An exposed β-strand edge poses a double chemical problem: a partner must satisfy its backbone hydrogen bonds while suiting a mixture of charged and nonpolar side chains. The target here, a HotDog ACOT-type domain-containing protein from Olsenella, presented such an edge beside a helix. The binder was an 84-residue miniprotein. All structures and binding effects were computed rather than measured, so however reasonable they seem, they remain predictions.

Target sequence: MLLSRNVAGPHASREAPRPVQPLVTHRFVATGELNHHGTLFGTVMAQWFVEAAFLCAVDTVGDSDSVVFVRLHDMDFVTPVHLGETLRFEAVPLVAGTTSLTVHARARVGERPVTRGFVTFVHVDGQGRPLPHGLRLEPSSDEERSLVREVQSYLGA

Starting binder sequence: MTYRLRASLYRDDDGRVVLKYRLFDADDREVDRVTLSAPDIAALRRAIASFRFEDFFDHFPGFTRESFTSLANALLSRFPRPRD

Backbone model:
């Protein structure tokens, strides 16, 4: 579920941030998702990964029609996934700009890491124009600060 | 040898759509990359279709030349057009 970050704002426009908790989704690997080597198609894994991140962004901003995918930052394909395995995706909102939200997502099978990366979405109005979301996120742990440094190191971010 | 693939998809400051595949070795060193960029999504799809993701990327488990093309197209299918 979601992990809380205890960050307090000093005045009303800086109310305590929303709790930062992972959004968890699961995907079962069936025969229709396998390549001829018997492993999960990378295309299916990428679709599931971006979808898990998208769900996190929607949950954070509050409306699926107001969030658009604009950037994928270095999705790692770490290990293959086989028939009958269940992927557990965990996604957290990590960095908020004025209109943008960058989500960190990762997936594993049991304890085995499978994929990880960062996805940036933009909050938009009914005509697709960028719109401030009003969110504030601050890292509260060494892990979160390290993830923020990692995503900020990518060019074009 | 075990390799890790990193995929990136974004629109740069000039509005071009950029797809990158980067390959890393076990020491986290980048050993190869493919960068495709185009002025719009349709042009990038054409570049992907004609690009030969040859031998080096074929070593990666679960990927063939067609798989890299399909992955690129699957990622692009969720990528918005800024000038519709």
């Amino acid at each position: 579920m979601l992990l809380s970050r205890n960050v307090a704002g000093p005045h009303a426009s800086r109310e305590a941030p929303r709790p930062v908790q992972p959004l968890v989704t699961h995907r079962f690997v069936a025969t229709g998702e396998l390549n001829h080597h018997g492993t999960l198609f990378g295309t299916v894994m990428a679709q599931w990964f971006v979808e898990a991140a998208f769900l996190c962004a929607v949950d954070t901003v509050g409306d699926s029609d107001s969030v658009v995918f604009v950037r994928l930052h270095d999705m790692d394909f770490v290990t293959p996934v086989h028939l009958g395995e269940t992927l557990r995706f965990e996604a957290v909102p990590l960095v908020a700009g004025t209109t943008s939200l960058t989500v960190h997502a990762r997936a594993r099978v049991g304890e085995r890491p499978v994929t990880r990366g960062f996805v940036t979405f933009v909050h938009v109005d009914g005509q697709g124009r960028p719109l401030p979301h009003g969110l504030r996120l601050e890292p509260s742990s060494d892990e979160e600060r390290s993830l923020v440094r990692e995503v900020q190191s990518y060019l074009g971010a | 040898m075990t390799y890790r693939l990193r995929a990136s998809l974004y629109r740069d400051d000039d509005g071009r759509v950029v797809l990158k595949y980067r390959l890393f070795d076990a020491d986290d060193r980048e050993v190869d990359r493919v960068t495709l960029s185009a002025p719009d999504i349709a042009a990038l799809r054409r570049a992907i279709a004609s690009f030969r993701f040859e031998d080096f990327f074929d070593h990666f488990p679960g990927f063939t030349r067609e798989s890299f093309t399909s992955l690129a197209n699957a990622l692009l299918s969720r990528f918005p057009r800024p000038r519709d």

In the starting model, the binder's first strand paired with the target's backbone between Leu72 and Phe77, and its second helix lay against the target's Thr43, Ala46 and Gln47. Each step was made on, and compared with, the best design so far, called the reference.

## Step 1: L9A/R22P

Predicted engagement of the target by the L9A/R22P variant waned, and no reliable binding geometry emerged. In the first strand, Leu9 had touched the target's Phe69 and paired with its Leu72 backbone; in the second, Arg22 had formed a salt bridge to the target's Asp74. Alanine offers less nonpolar surface and proline disrupts strands, so either could have been responsible.

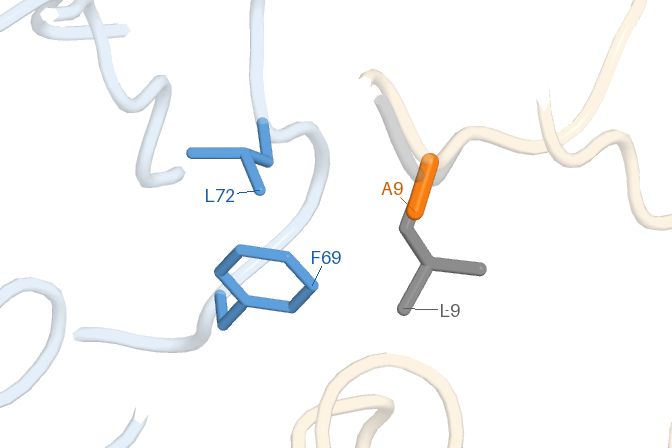
L9A near the target's Phe69 and Leu72, with the old side chain gray, the new one orange and target residues blue. The close-ups each come from a single predicted structure, whose polar contacts are dashed; only those that persist from model to model count as bonds in the text.

## Step 2: L5Y/R6N/S70H

According to the prediction, the L5Y/R6N/S70H variant bound worse than the reference, again without a dependable placement. Leu5 had rested on the target's Phe77, Arg6 had paired with its Asp76, and the helical Ser70 had touched its Thr43. Crowding by the larger rings or loss of the positive charge might explain the result.

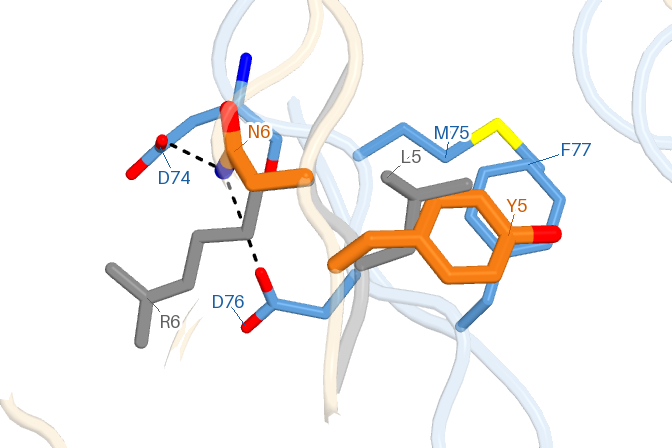
R6N and L5Y beside the target's Asp74, Met75, Asp76 and Phe77.

## Step 3: A74R

With A74R, binding was likely to be comparable. The helical Ala74 had sat against the target's Gln47, whereas arginine only grazed Gln47 and Thr43. Neighboring contacts shifted, but the new charge found no acidic partner, and the reference was retained.

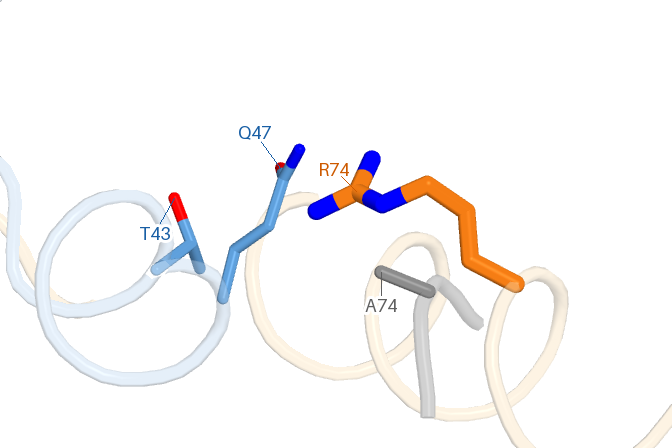
A74R near the target's Thr43 and Gln47, with the old binder overlaid on the new pose.

## Step 4: R22Y/S70E

Modelled engagement by the R22Y/S70E variant persisted essentially unchanged. Neither new side chain kept a steady hold on the target, so the salt bridge to its Asp74 and the contact from binder position 70 to its Thr43 both appeared dispensable. The variant was not adopted.

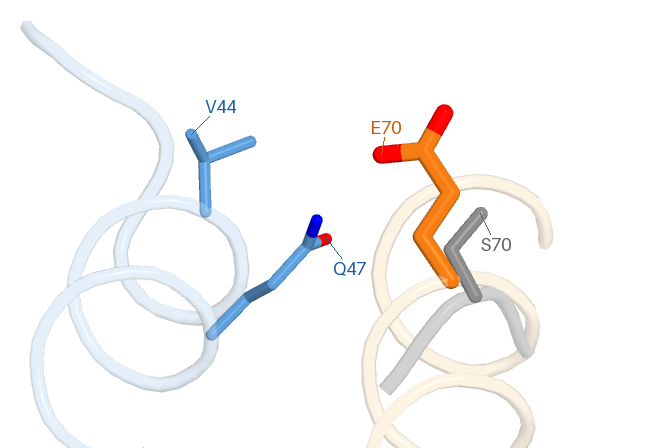
S70E near the target's Val44 and Gln47, with the old binder overlaid on the new pose.

## Step 5: A7L/P61E

The A7L/P61E variant was predicted to bind better and became the reference. Leu7 preserved alanine's backbone bonds to the target's Asp74 and Met75 while reaching its Leu72 and Phe77, adding nonpolar burial to the strand pairing. In the loop, Glu61 met the target's His37 where proline had made no lasting contact, and the binder's Gly62 switched its backbone bond from the target's Asn35 to Gly42. Either mutation could have supplied the gain.

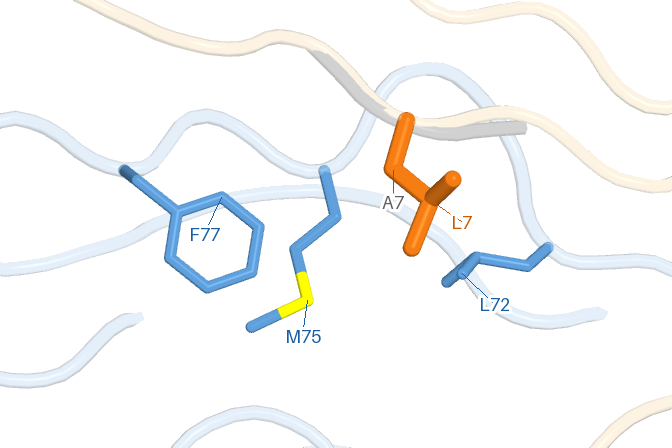
A7L among the target's Leu72, Met75 and Phe77.

## Step 6: F60I/L75Y

With F60I/L75Y, binding was likely to be far poorer, and the complex could not be modelled with confidence. The loop residue Phe60 had leaned on the target's Phe77, and the helical Leu75 on its Val50. Isoleucine may have covered the aromatic ring less well, or tyrosine may have been too bulky and polar for leucine's place.

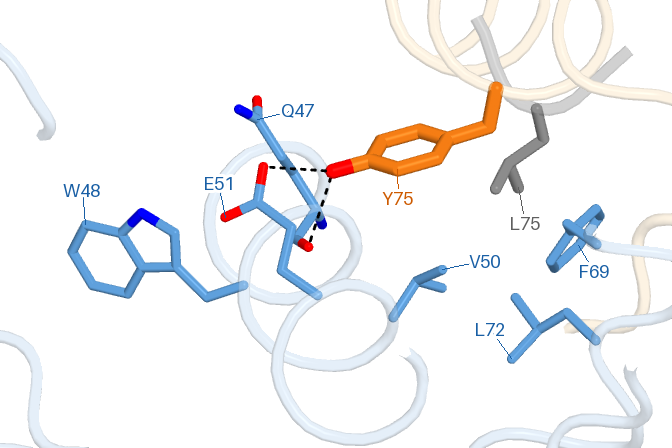
L75Y surrounded by the target's Gln47, Val50, Glu51, Phe69 and Leu72.

## Step 7: F79T/R83W

Computed engagement by the F79T/R83W variant intensified, and it became the reference. Both mutations lay in the binder's tail. Phe79 had stacked against the target's Phe69, whereas threonine hydrogen-bonded to that residue's backbone, and the binder's Pro80 gained contact with the target's Val68. Trp83 gave up arginine's contact with the target's Gly128 without finding a steady replacement. A resettled tail may have helped, although neither mutation was isolated.

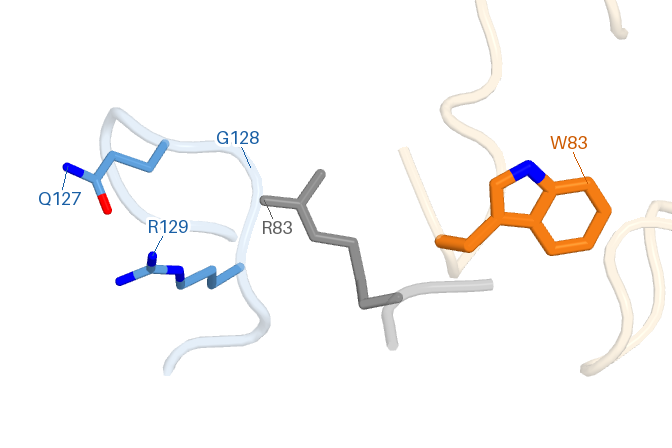
R83W near the target's Gln127, Gly128 and Arg129.

## Step 8: Y10F/E61R/L76T

According to the prediction, the Y10F/E61R/L76T variant bound far worse, with no credible docked arrangement. The strand residue Tyr10 had lain against the target's Arg71, Glu61 had touched its His37 and hydrogen-bonded to its Thr39, and Leu76, just past the helix, had covered its Phe69. A hydroxyl was removed, a charge reversed and a nonpolar side chain shortened, and their effects could not be separated.

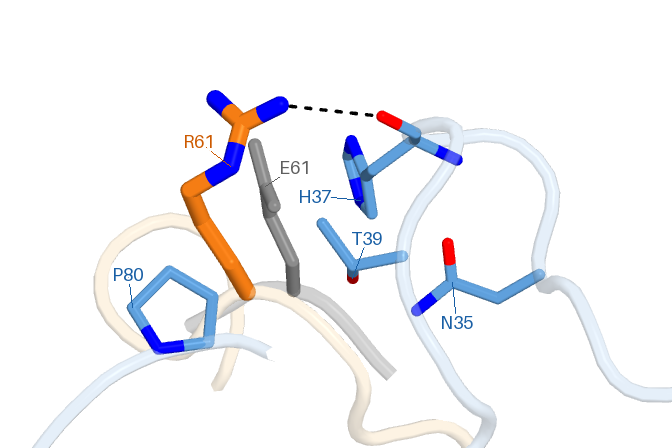
E61R near the target's Asn35, His37 and Thr39.

## Step 9: L5H/L75V

With L5H/L75V, binding was likely to be poorer. His5 still paired with and touched the target's Phe77, and Val75 still reached its Val50 and Phe69, but the binder's Thr79 lost its hydrogen bond. Polar histidine and shorter valine may have made the same contacts less favorably.

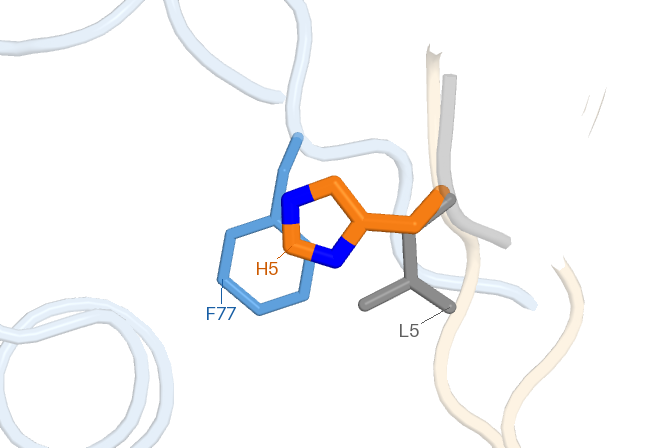
L5H beside the target's Phe77.

## Step 10: L75A

Predicted engagement by the L75A variant waned sharply, leaving no trustworthy pose. This single mutation trimmed the side chain that had spanned the target's Val50 and Phe69 to a methyl group. Together with the tyrosine and valine variants, it suggested that this nonpolar patch suited leucine's size and shape.

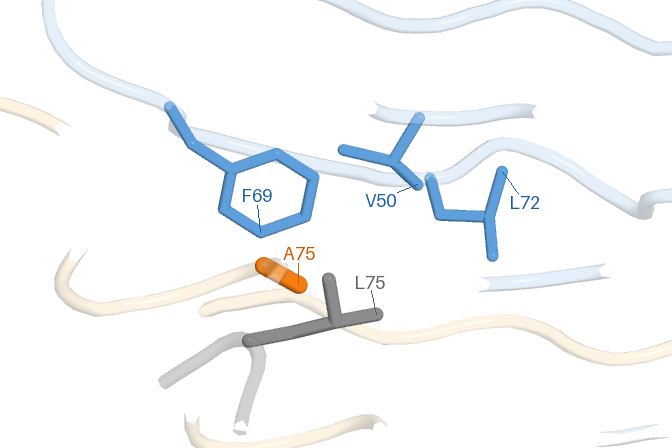
L75A facing the target's Val50, Phe69 and Leu72.

## Step 11: R6K

The R6K variant was predicted to bind better and became the reference. Lysine kept a positive charge lying along the target's Asp74 and Asp76, although arginine's salt bridge to Asp76 disappeared. Elsewhere, the binder's Phe68 gained contact with the target's Thr43. The local contacts did not explain the improvement.

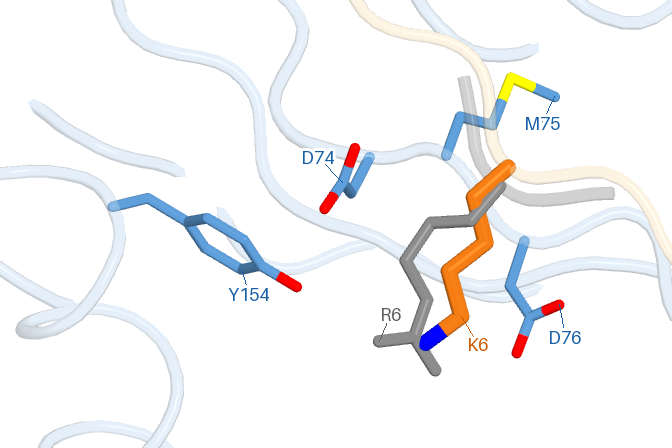
R6K near the target's Asp74, Met75, Asp76 and Tyr154.

## Step 12: F57W/G62D

With F57W/G62D, binding was likely to be comparable, and the reference stood. Neither aromatic residue at loop position 57 held the target steadily. Asp62 lost glycine's backbone bond to the target's Gly42 and merely brushed that residue, Asn35 and Phe41, so its carboxylate had no firm partner.

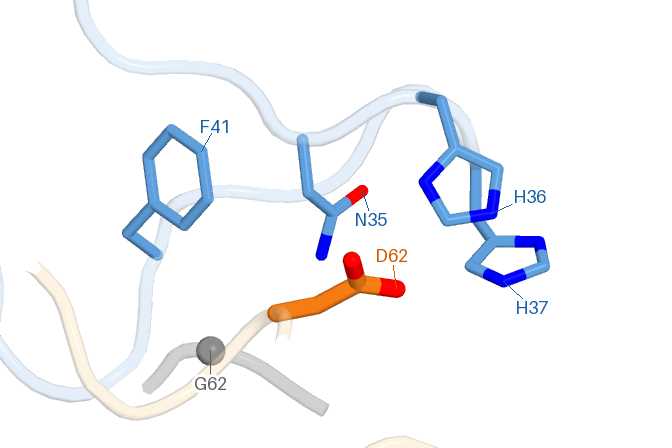
G62D near the target's Asn35, His37 and Phe41, with the old binder overlaid on the new pose.

## Step 13: R4M/L5I

Modelled engagement by the R4M/L5I variant waned. In the first strand, Met4 touched the target's Asp76 but could not reproduce arginine's salt bridge, while Ile5 kept leucine's contacts with the target's Phe77. The binder's Lys6 took up a salt bridge to Asp76, apparently without making up for the lost charge or the altered branching.

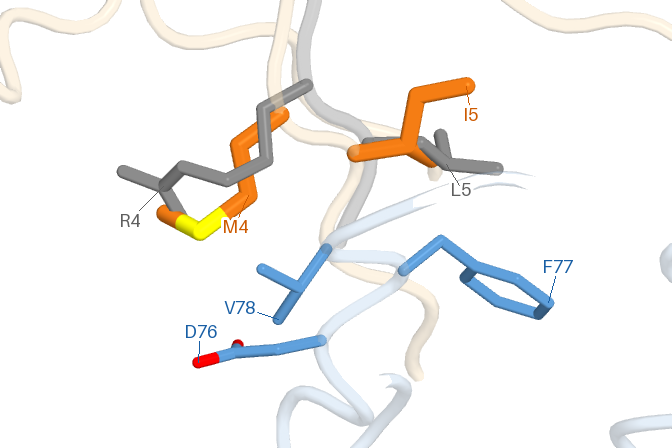
L5I and R4M beside the target's Asp76, Phe77 and Val78.

## Step 14: L9I/G62D/A74R

According to the prediction, the L9I/G62D/A74R variant bound better, and it became the reference. Ile9 preserved the backbone bond to the target's Leu72. Asp62 now hydrogen-bonded to the target's Asn35 and Thr39, touched its Phe41 and kept the backbone bond to its Gly42. Arg74 lay along the target's Gln47 and formed a salt bridge to its Glu51, beyond alanine's reach.

G62D and A74R had each appeared earlier without benefit. Their new partnerships suggested a dependence on the surrounding sequence, though no single mutation could be credited.

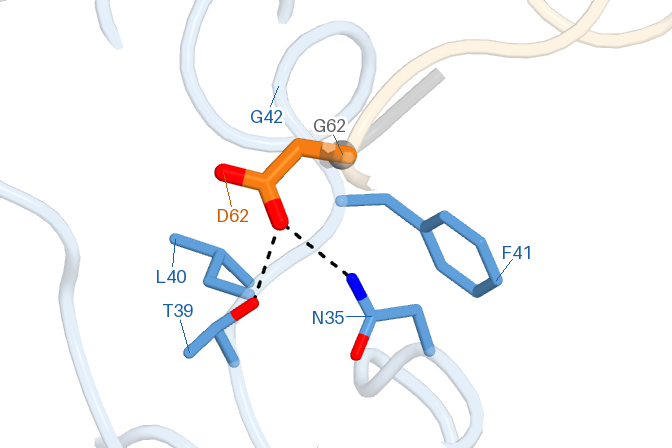
G62D against the target's Asn35, Thr39, Phe41 and Gly42.

## Step 15: R4I/F57W

With R4I/F57W, binding was likely to be poorer. Ile4 touched the target's Asp76 without a salt bridge, Trp57 found no steady partner, and the binder's Glu61 and Asp62 lost some loop contacts. Lys6 again paired with Asp76. Since F57W had been tolerated alongside G62D, the loss of Arg4 was the likelier cause.

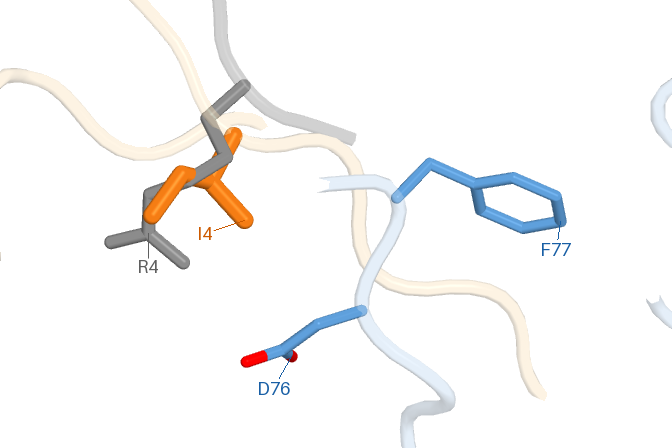
R4I beside the target's Asp76 and Phe77.

## Step 16: S8G/A72V

Predicted engagement by the S8G/A72V variant waned. Ser8 had hydrogen-bonded to the target's Asp74, including its backbone, whereas glycine scarcely touched it. The binder's Arg22 and Arg74 also lost their salt bridges. Glycine's flexibility may have loosened the strand, but an indirect effect of the helical Val72, which like alanine made no steady target contact, remained possible.

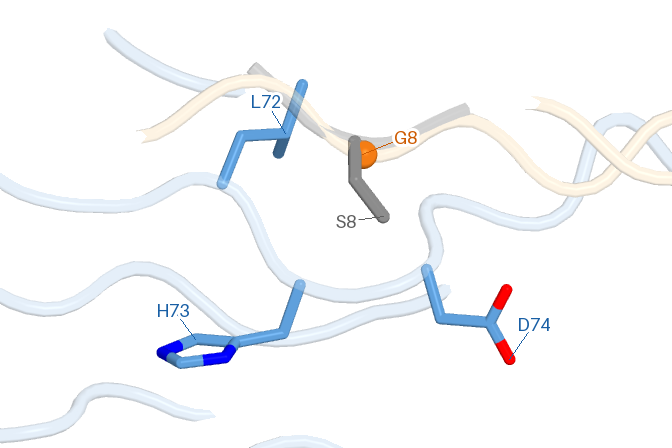
S8G alongside the target's Leu72, His73 and Asp74.

## Step 17: E30V

The E30V variant was predicted to bind worse. Neither residue at this loop position held the target, yet the binder's Asp62, Ser67 and Leu71 lost contacts with the target's Phe41, Thr43 and Gln47, respectively. The contacts did not reveal how this distant change acted.

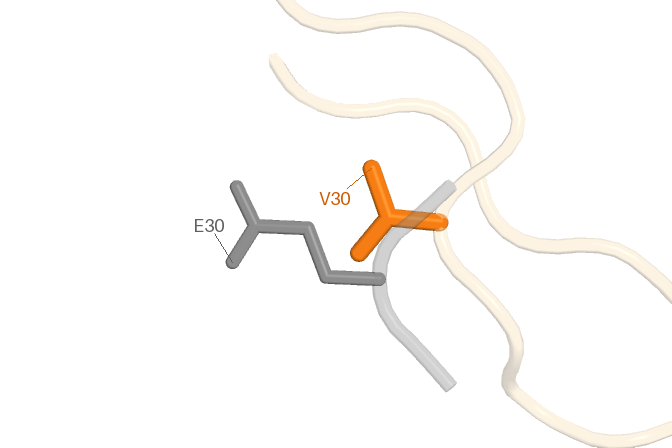
E30V, with no target residue close enough to be drawn.

## The resulting design

The best design was that of step 14, which carried R6K/A7L/L9I/P61E/G62D/A74R/F79T/R83W. It was predicted to bind far better than the start, with a confidently modelled interface.

Final binder sequence: MTYRLKLSIYRDDDGRVVLKYRLFDADDREVDRVTLSAPDIAALRRAIASFRFEDFFDHFEDFTRESFTSLANRLLSRTPRPWD

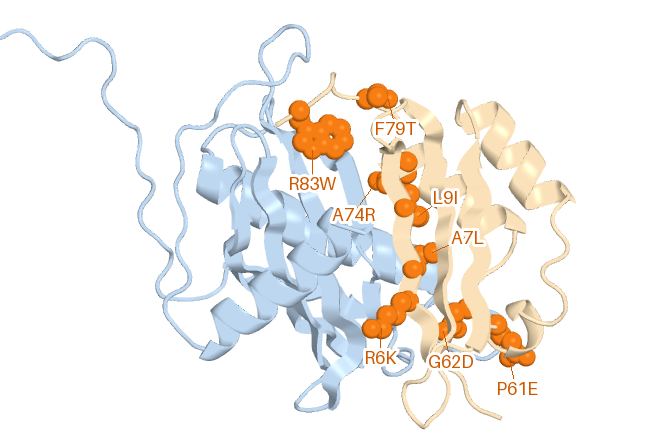
The final complex, with the target pale blue, the binder pale orange and side chains differing from the start shown as orange spheres.

The predictions favored a binder strand paired with the target's backbone from Val70 to Phe77. Leucines at binder positions 5 and 7 covered the target's Phe77, while Arg4, Lys6 and Ser8 met its acidic Asp74 and Asp76. On the binder's helix, Leu75 against the target's Val50 and Phe69 had the clearest support, with Leu71 beside the target's Thr43 and Ala46, and Arg74 reaching its Glu51.

At the margins, the models favored acidic residues at binder positions 61 and 62, facing the target's Asn35, His37 and Thr39. In the final model, the binder's Pro80 and Trp83 also covered the target's Val70 and Val122, and its Asp84 hydrogen-bonded to the target's Thr98, Thr99 and Ser100.

The predictions argued against shrinking the binder's Leu75 or placing valine at its position 30. Less directly, because other mutations accompanied them, they disfavored neutralizing Arg4, replacing Leu5, reversing the charge at position 61, and introducing glycine or proline into the binder's strands.